# Swapping residues in a nanobody against a Roseobacteraceae HIRAN domain-containing protein

The target, a HIRAN domain-containing protein: MQVLIYKTSLLRLEVNLCRDAIYLGDPLQLVQEGSDDVAAFVKLPSRLPFGIGKARKVRAGYLENHAKKLIVPALAKGGQLRVRIVEIQAGHLNSEGIDMISISVWGDPADIIPTVPLGRIVSPTVA

The starting nanobody (both chains numbered sequentially): QVQLQESGGGLVQAGGSLRLSCAASGNLSDFPVMGWYRQAPGKEREFVAAIFLPGNTYYADSVKGRFTISRDNAKNTVYLQMNSLKPEDTAVYYCASILDGYWGQGTQVTVSS

Here is the predicted structure of the unmutated complex.
């Protein structure tokens, strides 16, 4: 396993750093949703008192476009990924005024490299 | 859209070294995987080496320990250092933005016995 993405921010966050138990080093799961998005899911504790009930799997946000481009091939092959939160920044501490979460992605480079090379004979149209 | 231009190919004796360069017209930080493929006469194009945006590398088994890929983002250039060259390494070497399907025109490497 090697680092594929050292750090990338999640877009369109669906979690709240003031309310949700989200910490550095927390694992995430990446899931392709439709043709256009890769979502990142985090495990949060049960809302029931005294720790009763199962942890909840909650969508934290989505990959940036360049990160998505890299990771979709690995997801398509069923490659194993290790995804962790590596940076958390509360909204009042940044110029954006919004919560920020960054993740790292580790995996096998072989899951990214096409078995059949793209290009020269059948080049995609690039606009 | 990116243009890739290879250079540094040539004729070299077995056991020698060459360094290939790939200059990109676009910003290399926009392309998560850059690399090299090669094609010998009558054979299919084969993977040689890749460098990922964080700097980690991946090599075909046939070149491990002899070839080194590197990236200089300031010069917008990818390099392939080829040491201990063998006649089997004779091929046209292509620089590529691997996941995007952009290719250079290729540079000939010929290794004489």
């Amino acid at each position: 396993m090697q680092v594929l993405i050292y750090k990338t921010s999640l877009l369109r966050l669906e979690v709240n750093l003031c309310r949700d138990a989200i910490y550095l080093g927390d694992p995430l799961q990446l899931v392709q949703e439709g043709s256009d998005d890769v979502a990142a899911f985090v495990k949060l504790p049960s809302r029931l008192p005294f720790g009763i009930g199962k942890a909840r799997k909650v969508r934290a946000g989505y990959l940036e476009n360049h990160a998505k481009k890299l990771i979709v091939p690995a997801l398509a092959k069923g490659g194993q990924l290790r995804v962790r939160i590596v940076e958390i920044q509360a909204g009042h501490l940044n110029s954006e005024g919004i919560d920020m979460i960054s993740i790292s992605v580790w995996g096998d480079p072989a899951d990214i490299i096409p078995t059949v090379p793209l290009g020269r004979i059948v080049s995609p149209t690039v606009a | 859209q990116v243009q890739l231009q290879e250079s540094g190919g040539g004729l070299v004796q077995a056991g020698g070294s060459l360094r290939l360069s790939c200059a990109a017209s676009g910003n290399l930080s926009d392309f998560p995987v850059m690399g090299w493929y090669r094609q010998a006469p009558g054979k299919e194009r084969e993977f040689v080496a890749a460098i990922f945006l964080p700097g980690n590398t991946y090599y075909a088994d046939s070149v491990k320990g002899r070839f080194t890929i590197s990236r200089d983002n300031a010069k917008n250039t990818v390099y392939l250092q080829m040491n201990s060259l063998k006649p089997e390494d004779t091929a046209v070497y292509y620089c590529a933005s691997i996941l995007d399907g952009y290719w250079g025109q290729g540079t000939q490497v010929t290794v004489s016995s």

Every structure and outcome here came from computational prediction, and nothing was measured at the bench.

## Round 1: L99P

Leu99, in the binder's CDR3, lay against the target's Leu70 and Ile112. Proline there was predicted to stabilize the complex, and this became the working design. Pro99 met target Lys69 and Leu70, and binder Val33 also reached Leu70, although Phe52 and Ile98 lost contacts. The compact ring may have set the loop better against the target helix.

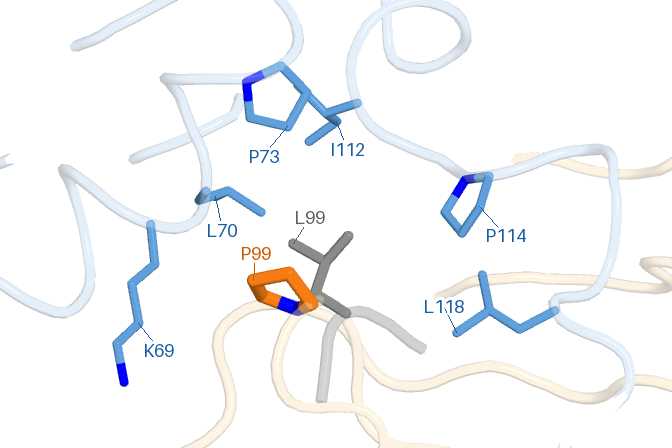
L99P near Lys69, Leu70 and Ile112, with the old side chain gray, the new one orange and target residues blue. Here and below, any dashes link polar atoms that lie close in one sampled model; only those that persist from model to model count as bonds in the text.

## Round 2: F52V

Phe52 in CDR2 sat among the target's Leu4, Pro109, Ile112 and Ile113. The swap was computed to be strongly unfavorable and was dropped. No reliable binding pose emerged, probably because valine was too small to fill this hydrophobic patch.

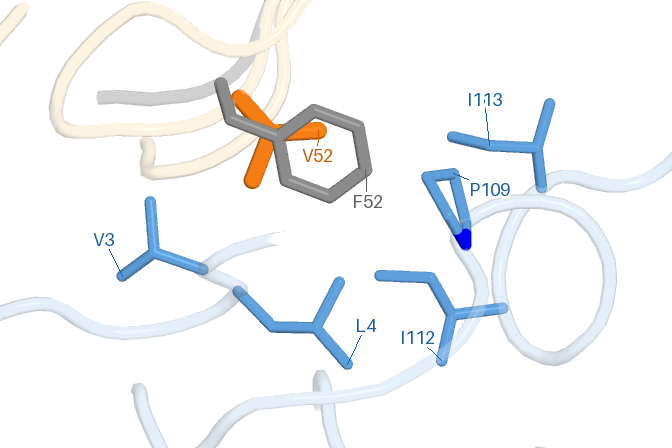
F52V laid onto the earlier pose, beside target Leu4, Pro109, Ile112 and Ile113.

## Round 3: S29H

Ser29 in CDR1 had no consistent contact with the target. Histidine was computed to be about neutral, and serine stayed. His29 found no lasting partner either.

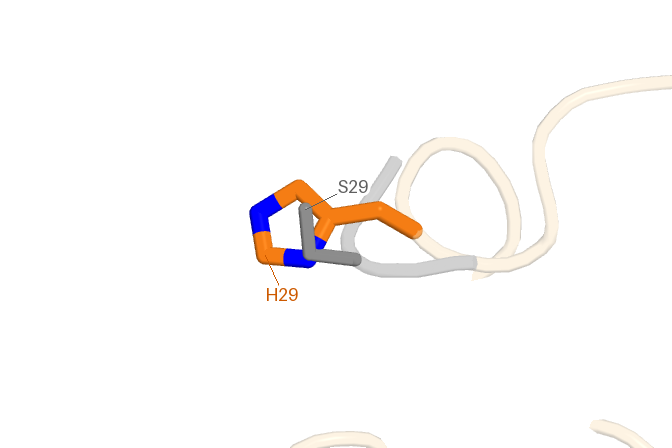
S29H, with no target residue close enough to draw.

## Round 4: S29H and P32E

This round changed both Ser29 and its CDR1 neighbor Pro32, which rested on target Leu70. The pair was computed to be favorable and entered the working design. Glu32 kept the Leu70 contact, while His29 now stacked against and hydrogen-bonded to target His66. Since S29H alone had done little, P32E seemed necessary, perhaps freeing the loop to bring His29 within reach.

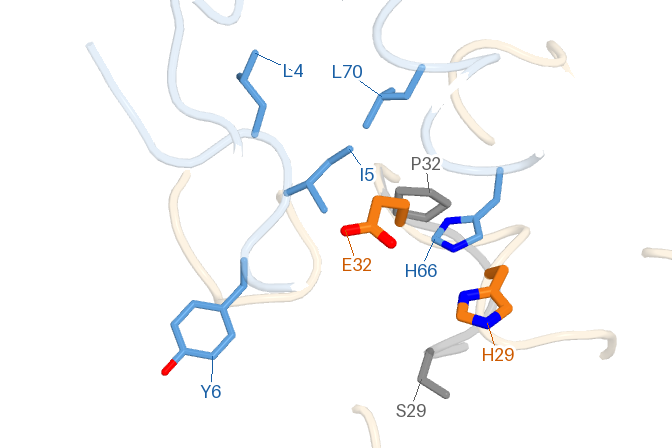
S29H and P32E near target Ile5, His66 and Leu70.

## Round 5: F31Q

Phe31, also in CDR1, made no persistent target contact. With glutamine, the complex was predicted to be greatly stabilized, and the swap was carried forward. Gln31 hydrogen-bonded to the backbone of target Tyr6 and Lys7, while binder Glu32 and Pro99 both engaged target His66. An amide can pair with exposed backbone as a phenyl ring cannot, and this likely anchored the loop.

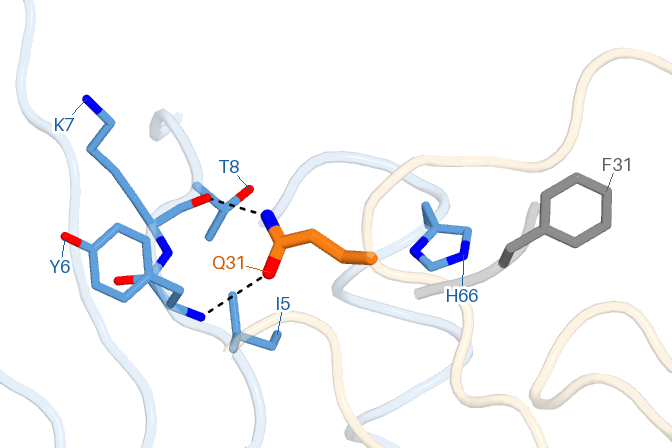
F31Q beside target Tyr6, Lys7 and His66, with the old binder laid onto the new pose.

## Round 6: Y58F and P99Y

Tyr58 in CDR2 covered the target's Pro109, Ala110 and Ile113, and Pro99 touched its His66, Lys69 and Leu70. Together the swaps were predicted to destabilize the complex severely, so neither was kept. Phe58 retained the same partners. Tyr99 reached target Pro73 and Ile112 but left His66, and the binder shifted, losing the bond from Gln31 to target Lys7. Bulk at 99 was a plausible cause, though the missing hydroxyl at 58 could not be cleared.

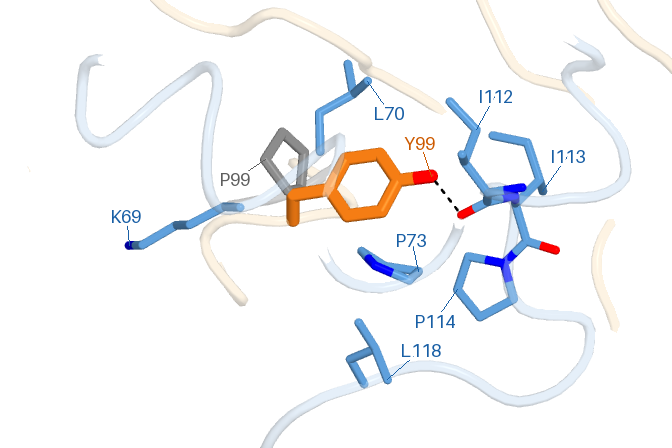
P99Y among target Lys69, Leu70, Pro73 and Ile112.

## Round 7: I98L and P99V

Ile98 in CDR3 leaned on target Ile113 and Pro114, next to Pro99 on the helix. Though both replacements were hydrophobic, the result was computed to be highly unfavorable and was discarded. Leu98 lost Pro114, Val99 lost His66, and contacts in both other CDRs slipped. Exact shape apparently mattered here, but the blame could not be divided.

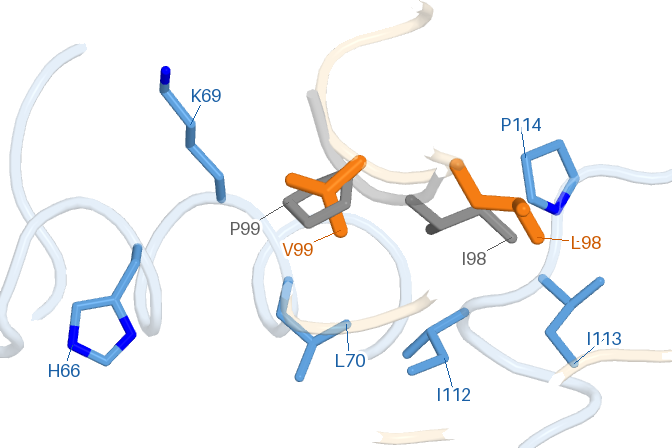
I98L and P99V near target His66, Leu70, Ile113 and Pro114.

## Round 8: H29N and P99H

Binder His29 and Pro99 both touched target His66. A large destabilization was predicted for the double swap, leaving the working design unchanged. Neither new residue held His66, and the pose moved, although binder Glu32 now pressed against it. Either swap could have disturbed the fit around that histidine.

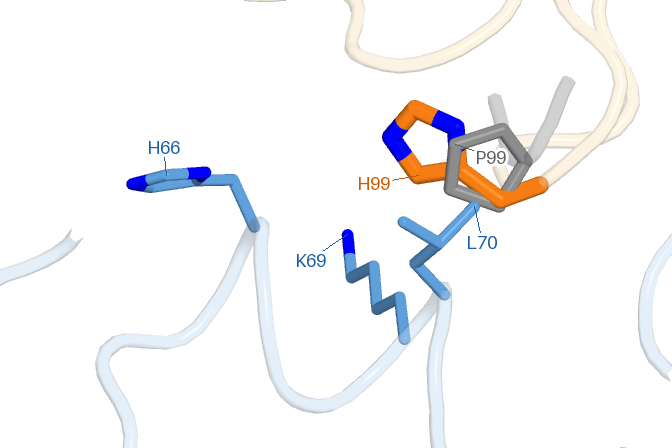
P99H beside target His66, Lys69 and Leu70.

## Round 9: F52W and N56T

In CDR2, Phe52 filled its hydrophobic patch, while Asn56 hydrogen-bonded to target Gln2 and the backbone of Val3. The combination was computed to be unfavorable and was set aside. Trp52 kept the packing and added a bond to target Leu4's backbone, but Thr56 merely touched Gln2, and binder Thr57 lost its backbone bond to that residue. Weaker pairing with this target strand may have outweighed anything tryptophan offered.

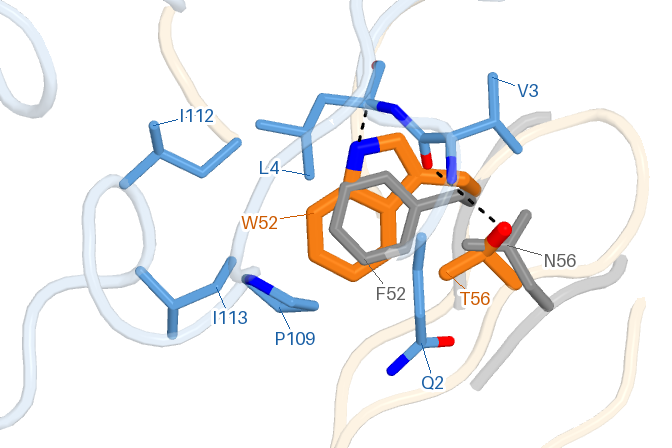
F52W and N56T near target Gln2, Val3, Leu4 and Ile112.

## Round 10: Y58R

Tyr58 lay across the target's Pro109, Ala110 and Ile113. Arginine was predicted to destabilize the complex greatly and was not adopted. The variant had no dependable pose, suggesting that a flexible, charged side chain could not replace a flat ring on this nonpolar surface.

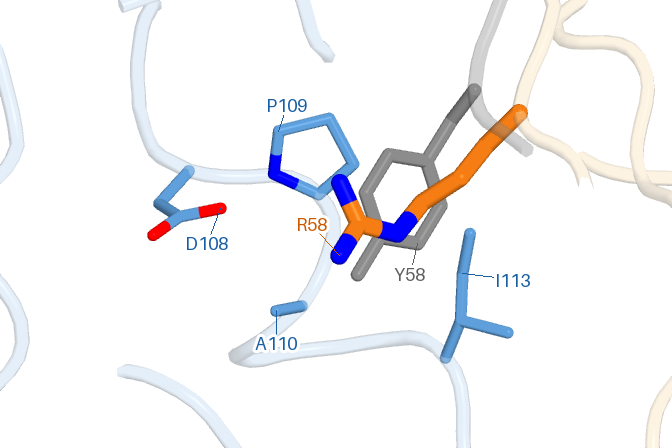
Y58R with target Asp108, Pro109, Ala110 and Ile113.

## Round 11: F52Y and D100E

Phe52 contacted target Leu4, Pro109, Ile112 and Ile113, and Asp100 in CDR3 formed a salt bridge with target Lys69. These swaps were computed to be very unfavorable, and both were dropped. Glu100 preserved the bridge. Tyr52 lost both isoleucines and bonded to target Gln2, which binder Asn56 released. The hydroxyl may have drawn the ring out of place, though F52Y was not tested alone.

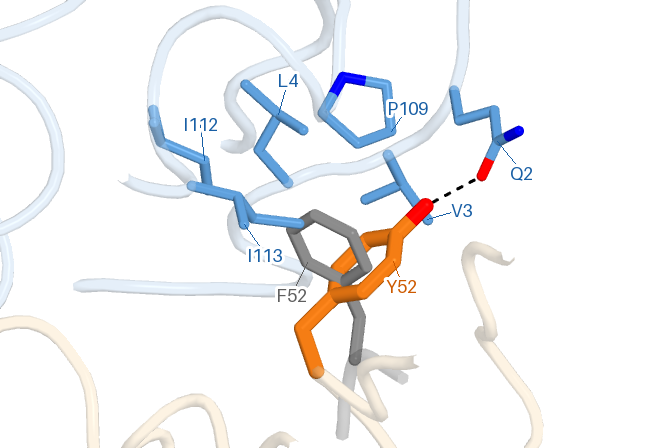
F52Y near target Gln2, Leu4, Ile112 and Ile113.

## Round 12: Q31Y

Gln31 held the backbone of target Tyr6 and Lys7. Tyrosine was predicted to destabilize the complex, so glutamine remained. Tyr31 was well connected, touching target Ile5, His66 and Ala67 and hydrogen-bonding to Thr8 and Glu64. These contacts apparently did not make up for the original backbone bonds.

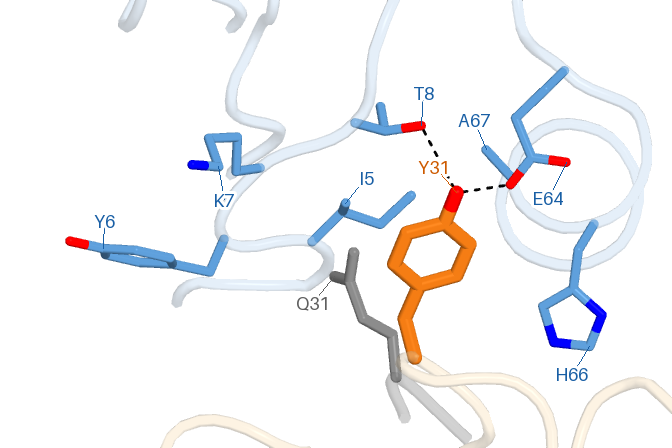
Q31Y among target Ile5, Thr8, Glu64, His66 and Ala67.

## Round 13: D100Y and G101E

Asp100 paired with target Lys69, while Gly101 only grazed the target's C-terminal tail. The two swaps were computed to be unfavorable and went no further. Tyr100 bonded to target Asn65 and lay on His66 and Lys69, while Glu101 stayed peripheral. Losing the salt bridge was one likely cost, and binder His29 and Gln31 also gave up contacts.

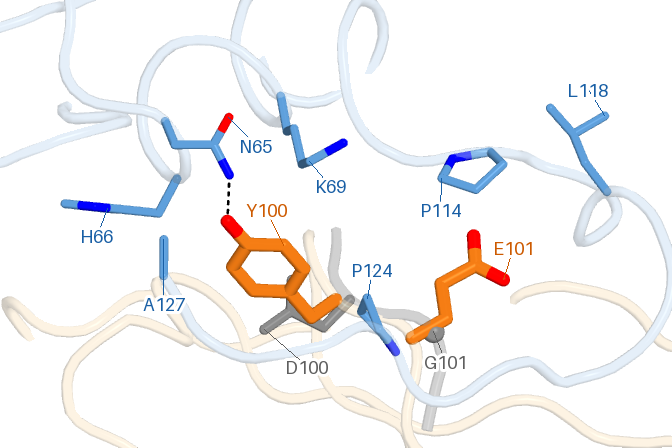
D100Y and G101E near target Asn65, His66, Lys69 and Leu118.

## Round 14: I98S

Ile98 rested against target Ile113 and Pro114. With serine, the complex was predicted to be much less stable, and isoleucine stayed. Ser98 only brushed target Leu70, the binder shifted, and its framework Tyr37 lost a bond to target Pro114's backbone. A small polar residue probably left this hydrophobic spot unsupported.

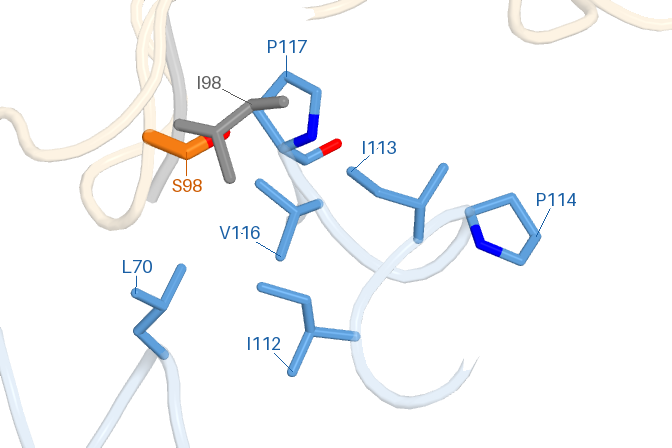
I98S near target Leu70, Ile113 and Pro114.

## Round 15: H29S and P99L

His29 touched target His66, and Pro99 spanned His66, Lys69 and Leu70. Restoring both starting residues was computed to be strongly unfavorable, so the working design stood. Ser29 had no stable partner, Leu99 held only Leu70, and binder Glu32 lost its bond to His66. The CDR1 and CDR3 contacts at this helix seemed to depend on one another.

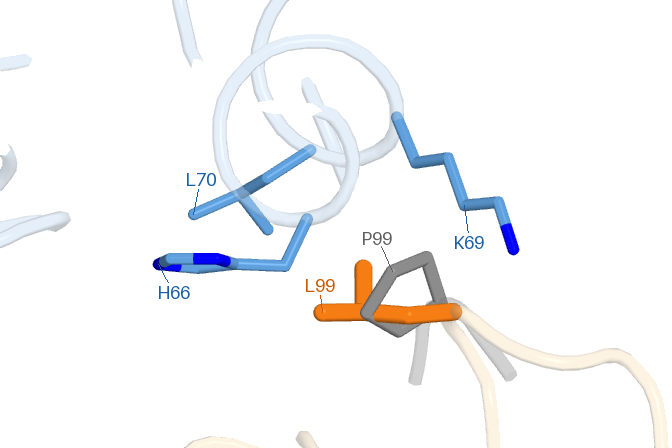
P99L beside target His66, Lys69 and Leu70.

## Round 16: Q31I

This swap again replaced Gln31, the partner of the target's Tyr6 and Lys7 backbone. Destabilization was predicted, and the variant was left behind. Ile31 made no lasting contact, and binder His29 and Pro99 came away from target His66. Like phenylalanine, isoleucine had no side-chain group to bond with that backbone, which likely loosened CDR1.

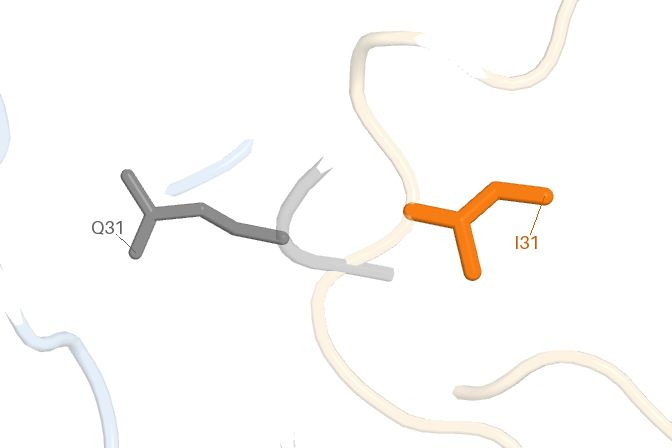
Q31I with the old binder laid onto the new pose and no target residue near enough to draw.

## Round 17: E32R

Glu32 hydrogen-bonded to target His66. Reversing its charge was computed to be highly unfavorable, and glutamate was retained. Arg32 found no regular partner, and the salt bridge between binder Asp100 and target Lys69 disappeared. A positive charge probably fitted poorly near that histidine and lysine.

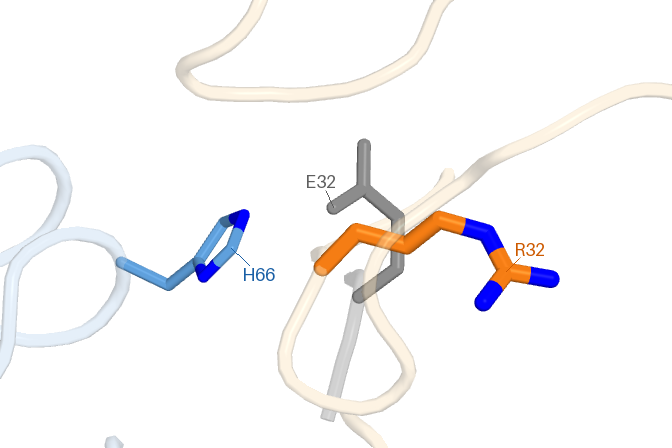
E32R beside target His66.

## What the predictions favor

The best design came from round 5 and carried S29H, F31Q, P32E and L99P. It had a confidently modelled interface and was predicted to form a far more stable complex than the starting nanobody.

Its sequence: QVQLQESGGGLVQAGGSLRLSCAASGNLHDQEVMGWYRQAPGKEREFVAAIFLPGNTYYADSVKGRFTISRDNAKNTVYLQMNSLKPEDTAVYYCASIPDGYWGQGTQVTVSS

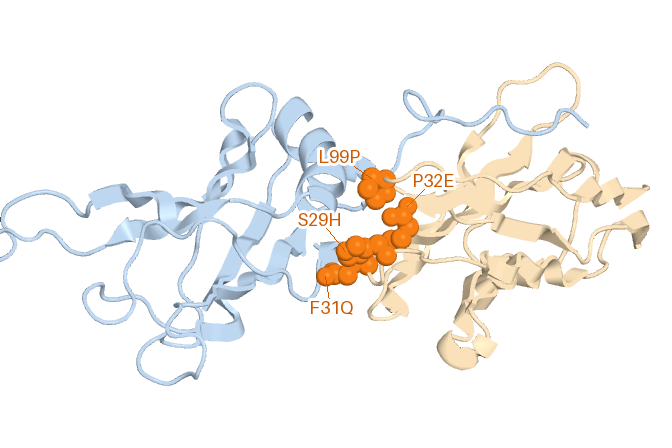
The final complex, with the target pale blue, the binder pale orange and side chains changed from the start as orange spheres.

On the target's hydrophobic surface around Leu4 and Pro109 to Pro114, the predictions favored Phe52, Tyr58 and Ile98 in the binder, supported by framework Tyr37, Phe47 and Trp103. Along the target's N-terminal stretch they favored amides that bond to backbone: Asn56 at Val3 and, most clearly, Gln31 at Tyr6 and Lys7.

At the target helix bearing His66, Lys69 and Leu70, the preferred binder had a compact Pro99, acidic residues at 32 and 100, and His29 alongside Glu32. Every variant that replaced Pro99 fared much worse, though each carried a second swap.

The predictions argued against small side chains at binder positions 52 and 98, arginine at 32 or 58, and aromatic or aliphatic replacements for Gln31. New contacts did not help when they came at the expense of the existing hydrogen bonds and close fit.